# Substitutions in a minibinder directed at a PrcB C-terminal domain-containing protein

The target is a bacterial PrcB C-terminal domain-containing protein, and the sequence used may be a single domain of it. The site centers on an exposed β-strand and its neighboring loops.

Target sequence: MKAIFNFVIAISLLSTATVHADTIKKTAFETIDKGVYSQYEENNRQHIIEIYNQDEWQEFWNQHTSGTFPLPELPEIDFQKYFILIAIDEIRSSGGYTLEIKEIAIDTAFENRPFEIAIIINFPGSAAGTTAALTRPYHIVKIKK

Starting 92-residue minibinder: MEVEEERRGDEFIKIIKKPKISRNGLRITIYATIEEPSRERAERIAEAIVEIFRRADEGGISEEEIEEYLRERLSEEDAERALEVVRYALRQ

Here is the predicted structure of the unmutated complex.
Amino acid sequence: MKAIFNFVIAISLLSTATVHADTIKKTAFETIDKGVYSQYEENNRQHIIEIYNQDEWQEFWNQHTSGTFPLPELPEIDFQKYFILIAIDEIRSSGGYTLEIKEIAIDTAFENRPFEIAIIINFPGSAAGTTAALTRPYHIVKIKK
Amino acid sequence: MEVEEERRGDEFIKIIKKPKISRNGLRITIYATIEEPSRERAERIAEAIVEIFRRADEGGISEEEIEEYLRERLSEEDAERALEVVRYALRQ
């Protein structure tokens, strides 16, 4: 086993410019729900959903939990204090995929405070005997305003 | 920098995409990972993916060229896995 093979794994190409660190502030978040079986079927592509009020949250939750018995209760969120971000993958034809929000940051250089979101998507490994099942990996978090 | 690696008993591949701008100016960086118990196997897959992204950045690379490159360097199984990651990342 060559040393290159073992620990040159830290071949890290710097992806950040020096100016990047000046205005980006990491933001704490708390998981509300995370899994691989969202029933949300709007927009088949990976994307982010932002929820700022109860009506939007109820509407998403109804789709997300569609067909589940008993129907899971809507998690209580105080939208005076919090808002919700949802990272959702594309619909997958098999299990073995996962999606996780790695990091959320606010770019303070912008008036609207746009978010920078790092998402990890795991692809099934060499245990390729994954089940043929429809899945849609997701991660729902709340963020203090 | 397009690729970072992280160790957790197994090696895996991270793929960092250029942030996407959506409603309200969201930027999204996507990391793709493959869990693989063999460090040698994970390294070969990662190196192949990194080289494809380098070529895509430098002057582009066709899907046919991507498939040829992967098949020449990886087993059929690992080439399929790498191709899935590359296709996902490039369409984002």

All structures and binding effects described here are computed, and none has been tested experimentally.

In the starting design, the binder's third strand pairs with target residues Phe115 to Phe123. Its third helix lies against target Phe123, Tyr97 and a charged patch containing Glu90 and Arg92. Each round alters the current lead, initially this design, and is compared with it. Substitutions always refer to the binder.

## The strand approach and flanking helices

Round 1, N24F, is predicted to bind more weakly. The original loop asparagine grazes target Glu50, while phenylalanine only brushes target Asn112. The binder repositions and loses its Glu4 salt bridge to target Lys102, and new contacts with target residues 7 to 10 apparently do not compensate.

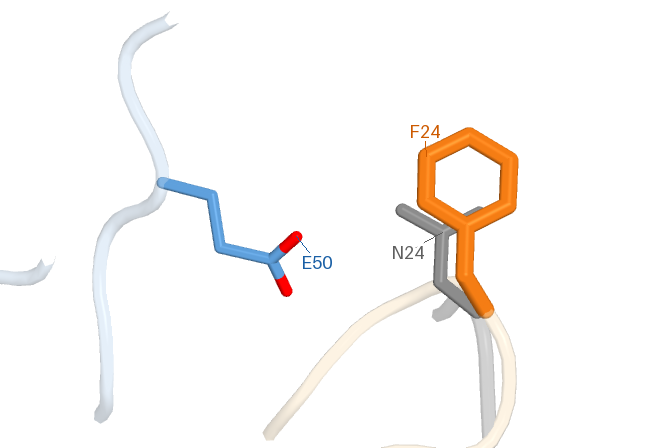
N24F near target Glu50, with the old side chain in gray, the new one in orange and target residues in blue. Each close-up shows one of several predicted models, with close polar atoms joined by dashes; a bond that most other predictions lack is treated as absent in the text.

In round 2, R41K/E77L, predicted binding is greatly reduced. Both original helix residues make only glancing contact with target Ser126, and the variant has no reliable docked arrangement. Neither substitution can be singled out as the cause.

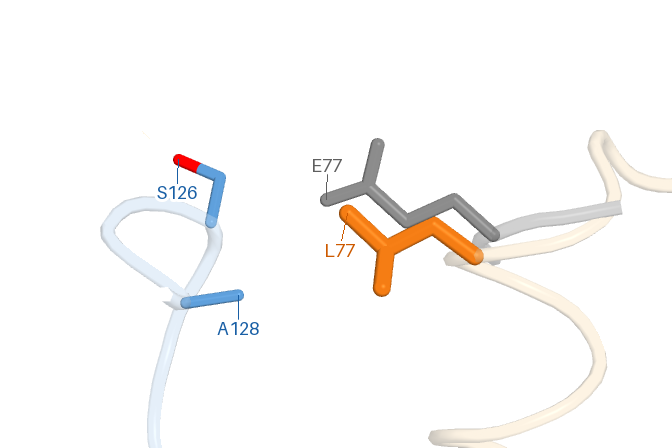
E77L overlaid on the earlier design's pose, near target Ser126 and Ala128.

Round 3, V85G, is far less likely to bind, by the model. Valine in the third helix rests against target Phe123, whereas the variant cannot be placed with confidence. Glycine probably both removes this hydrophobic contact and loosens the helix.

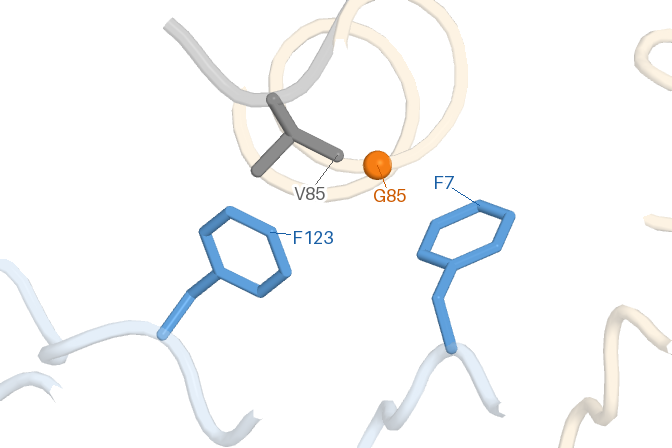
V85G with target Phe7 and Phe123.

Round 4, T33I, is inferior by the score. Threonine pairs its backbone with target Ile121 and Phe123 and hydrogen-bonds to target Asn122. With isoleucine, the binding mode becomes uncertain, perhaps because a wholly nonpolar, branched side chain suits the asparagine poorly.

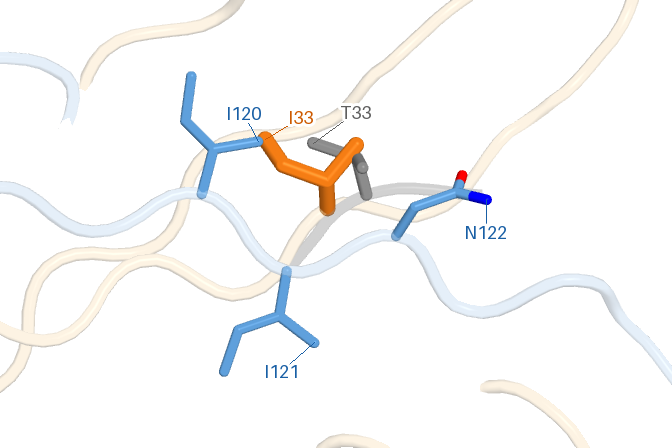
T33I with target Ile120, Ile121 and Asn122.

With V85Y in round 5, the design is predicted to bind much more weakly. The valine contact with target Phe123 gives way to an unresolved interface. Together with the glycine result, this suggests a space that needs filling but cannot take a large ring.

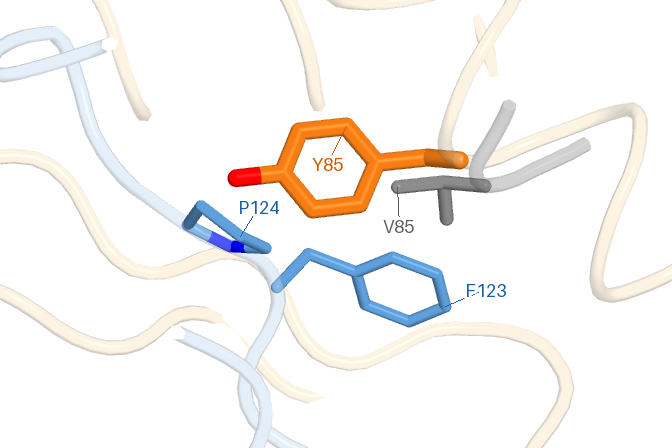
V85Y overlaid on the earlier design's pose, beside target Phe123 and Pro124.

Round 6, R91M, sharply reduces predicted binding. This third-helix arginine forms a salt bridge with target Glu90 and a backbone hydrogen bond to target Arg45, despite their shared positive charge. Methionine cannot form that salt bridge, but no dependable complex emerges to show whether this is the cause.

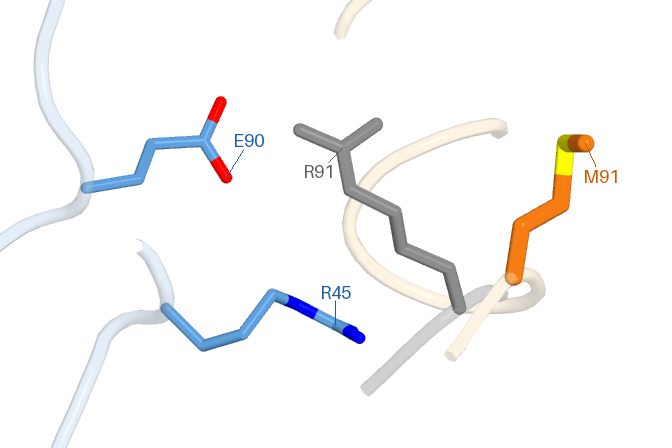
R91M overlaid on the earlier design's pose, near target Arg45 and Glu90.

## The binder's periphery and third helix

Round 7, E11M, is less likely to bind, by the model. The second-strand glutamate has no persistent target contact, and methionine only skims target Asn6 and Phe7. The binder moves and loses the Glu4 salt bridge to target Lys102, so the effect may be indirect.

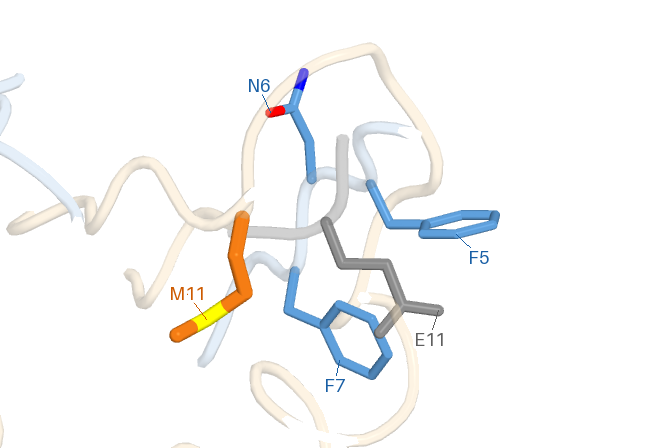
E11M with target Phe5, Asn6 and Phe7, the old binder overlaid on the new pose.

Round 8, M1F, is far inferior by the score. The terminal methionine makes no lasting contact with the target, yet the variant lacks a well-defined docking position. The contacts do not explain this.

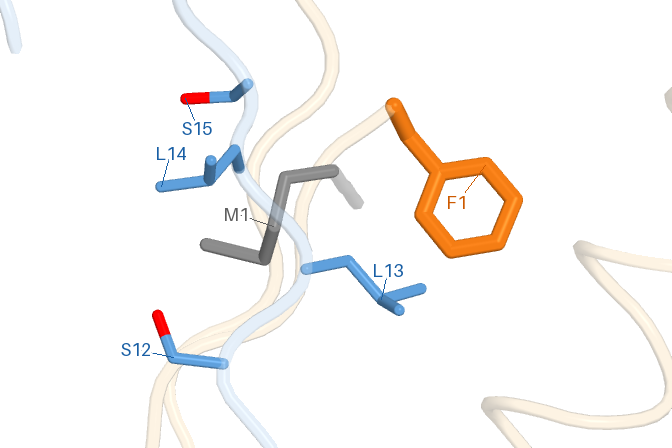
M1F overlaid on the earlier design's pose, near target Ser12, Leu13, Leu14 and Ser15.

For E84K in round 9, predicted binding is reduced. Glutamate in the third helix hydrogen-bonds to target Tyr97 and lies against it and target Phe123, while lysine barely reaches either. Although contacts form elsewhere, binder Tyr88 loses its hold on target Asp89, Glu90 and Arg92. The acidic side chain therefore seems to help seat the helix.

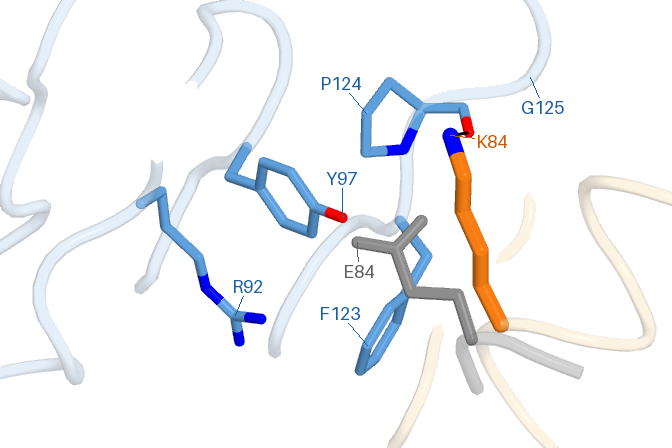
E84K with target Arg92, Tyr97, Phe123, Pro124 and Gly125.

Round 10, R81Q, is predicted to bind more weakly. Arginine in the same helix leans on target Gly125, and the glutamine variant is not placed reliably. A shorter side chain may fail to reach this loop.

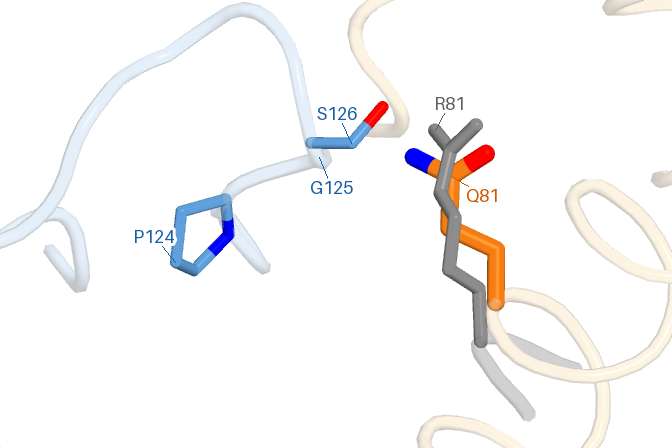
R81Q beside target Pro124, Gly125 and Ser126.

## The paired strand

Round 11, T29V, leaves predicted binding essentially unchanged. Valine keeps threonine's backbone hydrogen bonds to target Ile117 and Ile119 and adds contact with target Ala118, while binder Glu4 loses its salt bridge. The hydroxyl appears dispensable, and the starting design remains the current lead.

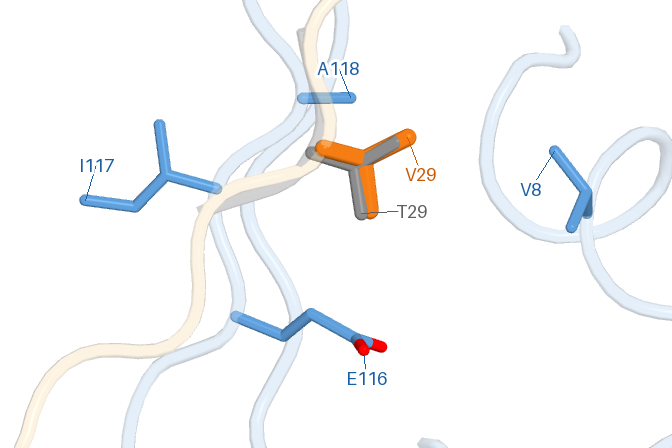
T29V with target Glu116, Ile117 and Ala118.

Round 12, L26R, is predicted to bind more tightly and becomes the current lead. Leucine contacts target Ile48, Glu50 and Phe115. Arginine gives up Ile48 but keeps the other two, adding a salt bridge to Glu50 and hydrogen bonds to the backbone of target Asn112 and Arg113. Its aliphatic stem and charged tip plausibly match this mixed surface. The binder also resettles, pairing its Gly25 with target Phe115 and losing the salt bridges from its Glu4 and Arg27.

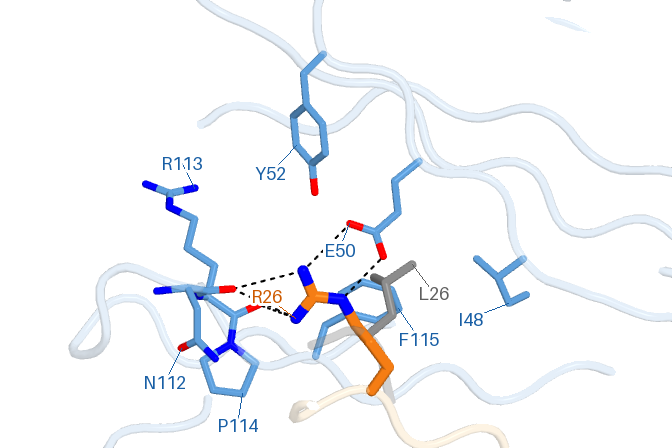
L26R with target Ile48, Glu50, Asn112, Arg113 and Phe115.

In round 13, A32I/E35P, predicted binding is improved, and both substitutions are carried forward. Isoleucine keeps alanine's contact with target Phe123, using a larger side chain. Glutamate only grazes target Asn122 and Gly125, whereas proline nestles against target Phe123, Pro124 and Gly125. Binder Lys20 also gains hydrogen bonds to target Gln46, while binder Arg81 and Glu84 lose some packing. Better nonpolar coverage may explain the gain, but the two contributions cannot be separated.

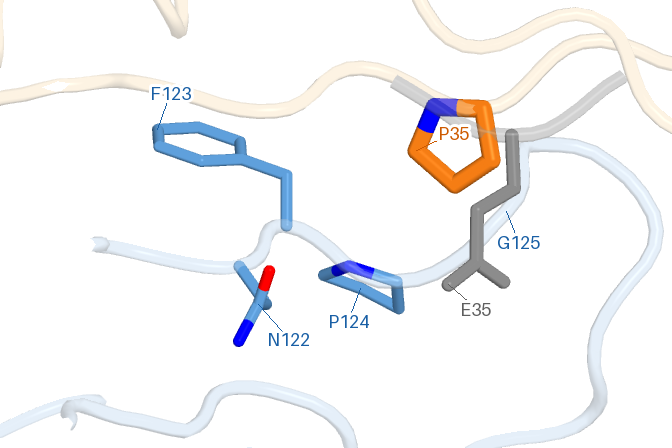
E35P with target Asn122, Phe123, Pro124 and Gly125.

Round 14, T33K, is superior by the score and is retained. Lysine preserves the backbone pairing and the packing against target Asn122, trading the hydrogen bond to that residue for contact with target Ile120. A few contacts elsewhere lapse. A flexible chain with a polar tip may fit where isoleucine does not, although the two are tested in different backgrounds.

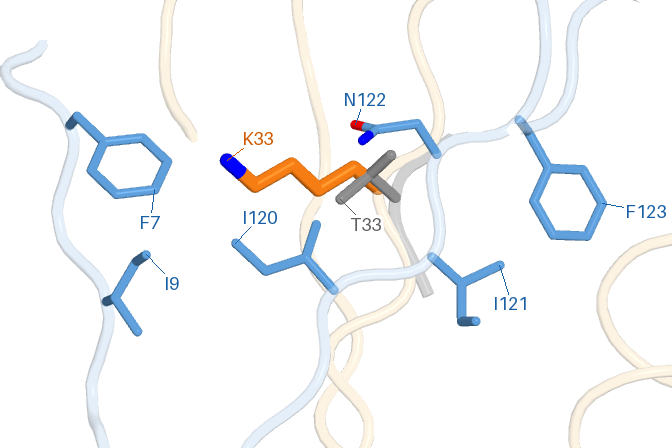
T33K with target Ile120, Ile121, Asn122 and Phe123.

## The charged patch and outlying positions

With E2Q/R91A in round 15, predicted binding is about the same, and the pair is not kept. Position 2 stays clear of the target with either residue. Alanine retains the backbone hydrogen bond to target Arg45 and drops both the salt bridge to target Glu90 and a potentially repulsive approach to target Arg92. The salt bridge is thus not essential in this background, which cautions against blaming its loss alone for the R91M result.

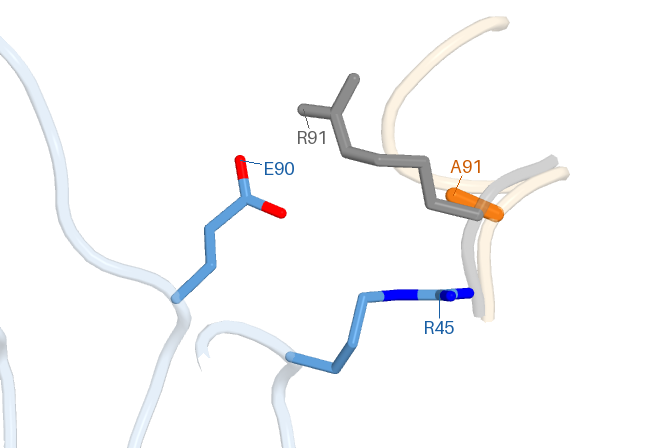
R91A with target Arg45 and Glu90.

Round 16, R39M, scores about level with the current lead, which stands. Neither side chain at this first-helix position engages the target consistently, and only small changes appear elsewhere.

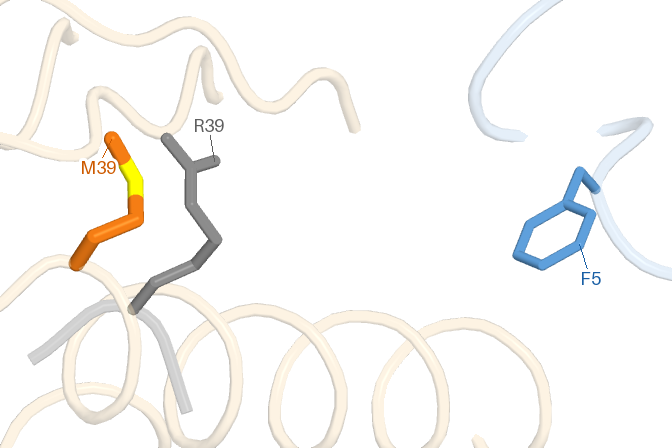
R39M with target Phe5.

Round 17, E5R, is predicted to bind far more weakly. Neither residue at this first-strand position holds a target contact, but the binder shifts. Its Arg26 and Arg27 gain hydrogen bonds, while its Lys20 and Arg41 lose theirs to target Gln46 and Ser126, respectively. The charge reversal may disturb the binder itself, as the contacts do not clearly account for so large an effect.

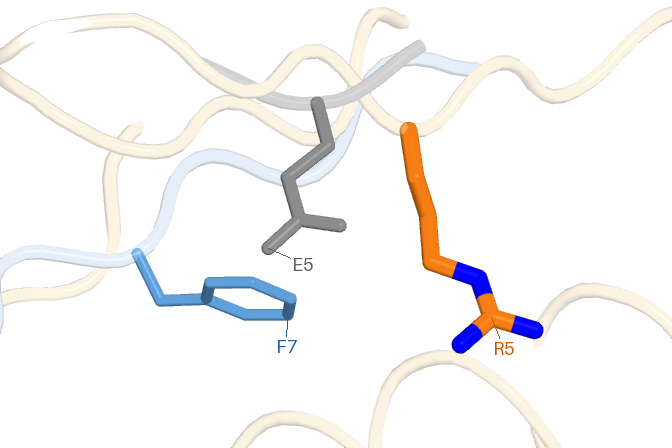
E5R with target Phe7, the old binder overlaid on the new pose.

## The middle of the paired strand

For T29M in round 18, predicted binding is roughly unchanged, and threonine stays. Methionine maintains the backbone bonds to target Ile117 and Ile119 but gives up contact with target Ala118. As with valine, the main chain appears to matter more than the side chain.

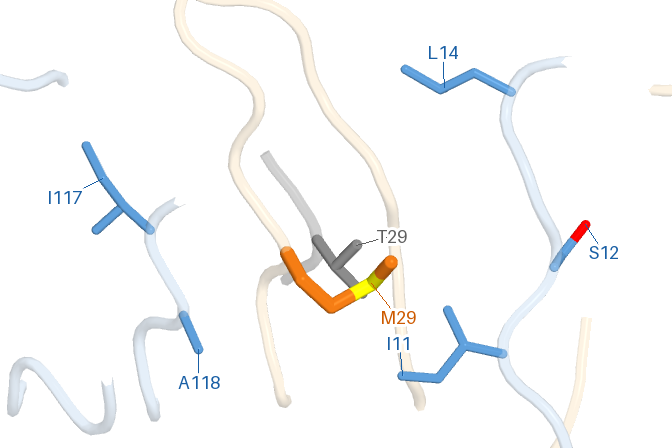
T29M with target Ile117 and Ala118.

Round 19, I30Q, is more likely to bind, by the model, and is adopted. Isoleucine contacts only target Ile119. Glutamine keeps that contact, reaches target Ile121 and hydrogen-bonds to target Gln46. In the adjusted complex, binder Gln92 gains a bond to the Gln46 backbone and binder Lys20 loses one. The amide probably suits this boundary between nonpolar strand and polar loop.

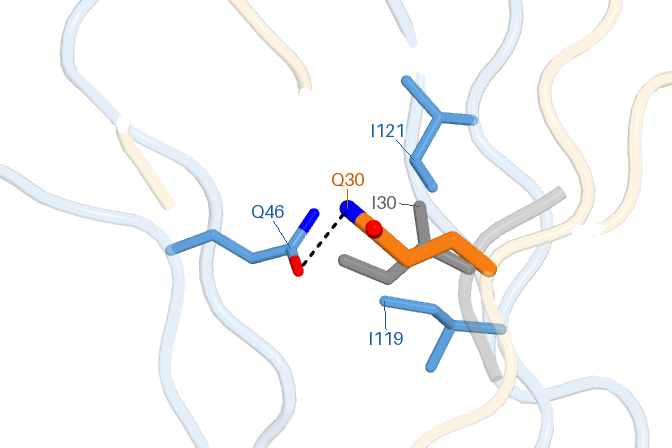
I30Q with target Gln46, Ile119 and Ile121.

## What the target asks of a binder

The best design overall combines L26R, I30Q, A32I, T33K and E35P. It is predicted to bind much more tightly than the starting design, with a confidently modeled interface.

Final sequence: MEVEEERRGDEFIKIIKKPKISRNGRRITQYIKIPEPSRERAERIAEAIVEIFRRADEGGISEEEIEEYLRERLSEEDAERALEVVRYALRQ

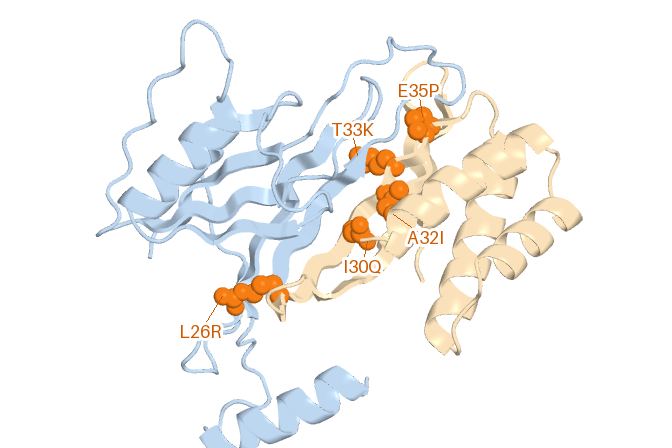
The final complex, with the target in pale blue, the binder in pale orange and side chains that differ from the start as orange spheres.

The predictions favor a binder strand that pairs through residues 27, 29, 31 and 33 with target Ile117 to Phe123, with binder Ile28 and Tyr31 covering nearby isoleucines. Position 29 tolerates threonine, valine or methionine. At the strand's margins, side chains that combine a nonpolar stem with a polar tip fare well: arginine at 26 for target Glu50 and Phe115, glutamine at 30 for target Gln46, and lysine at 33 across target Ile120 and Asn122.

Around target Phe123, the model prefers close nonpolar packing from binder Val85 and the Ile32/Pro35 pair. The third helix is best left with Glu84 facing target Tyr97, Arg81 reaching the loop after target Phe123, and Tyr88 spanning Phe123 and the charged patch.

The predictions disfavor glycine or tyrosine at binder position 85, lysine at 84, glutamine at 81, isoleucine at 33 and methionine at 91. Peripheral positions also call for care, since M1F, E5R, E11M and N24F all lower predicted binding despite making little or no direct contact beforehand.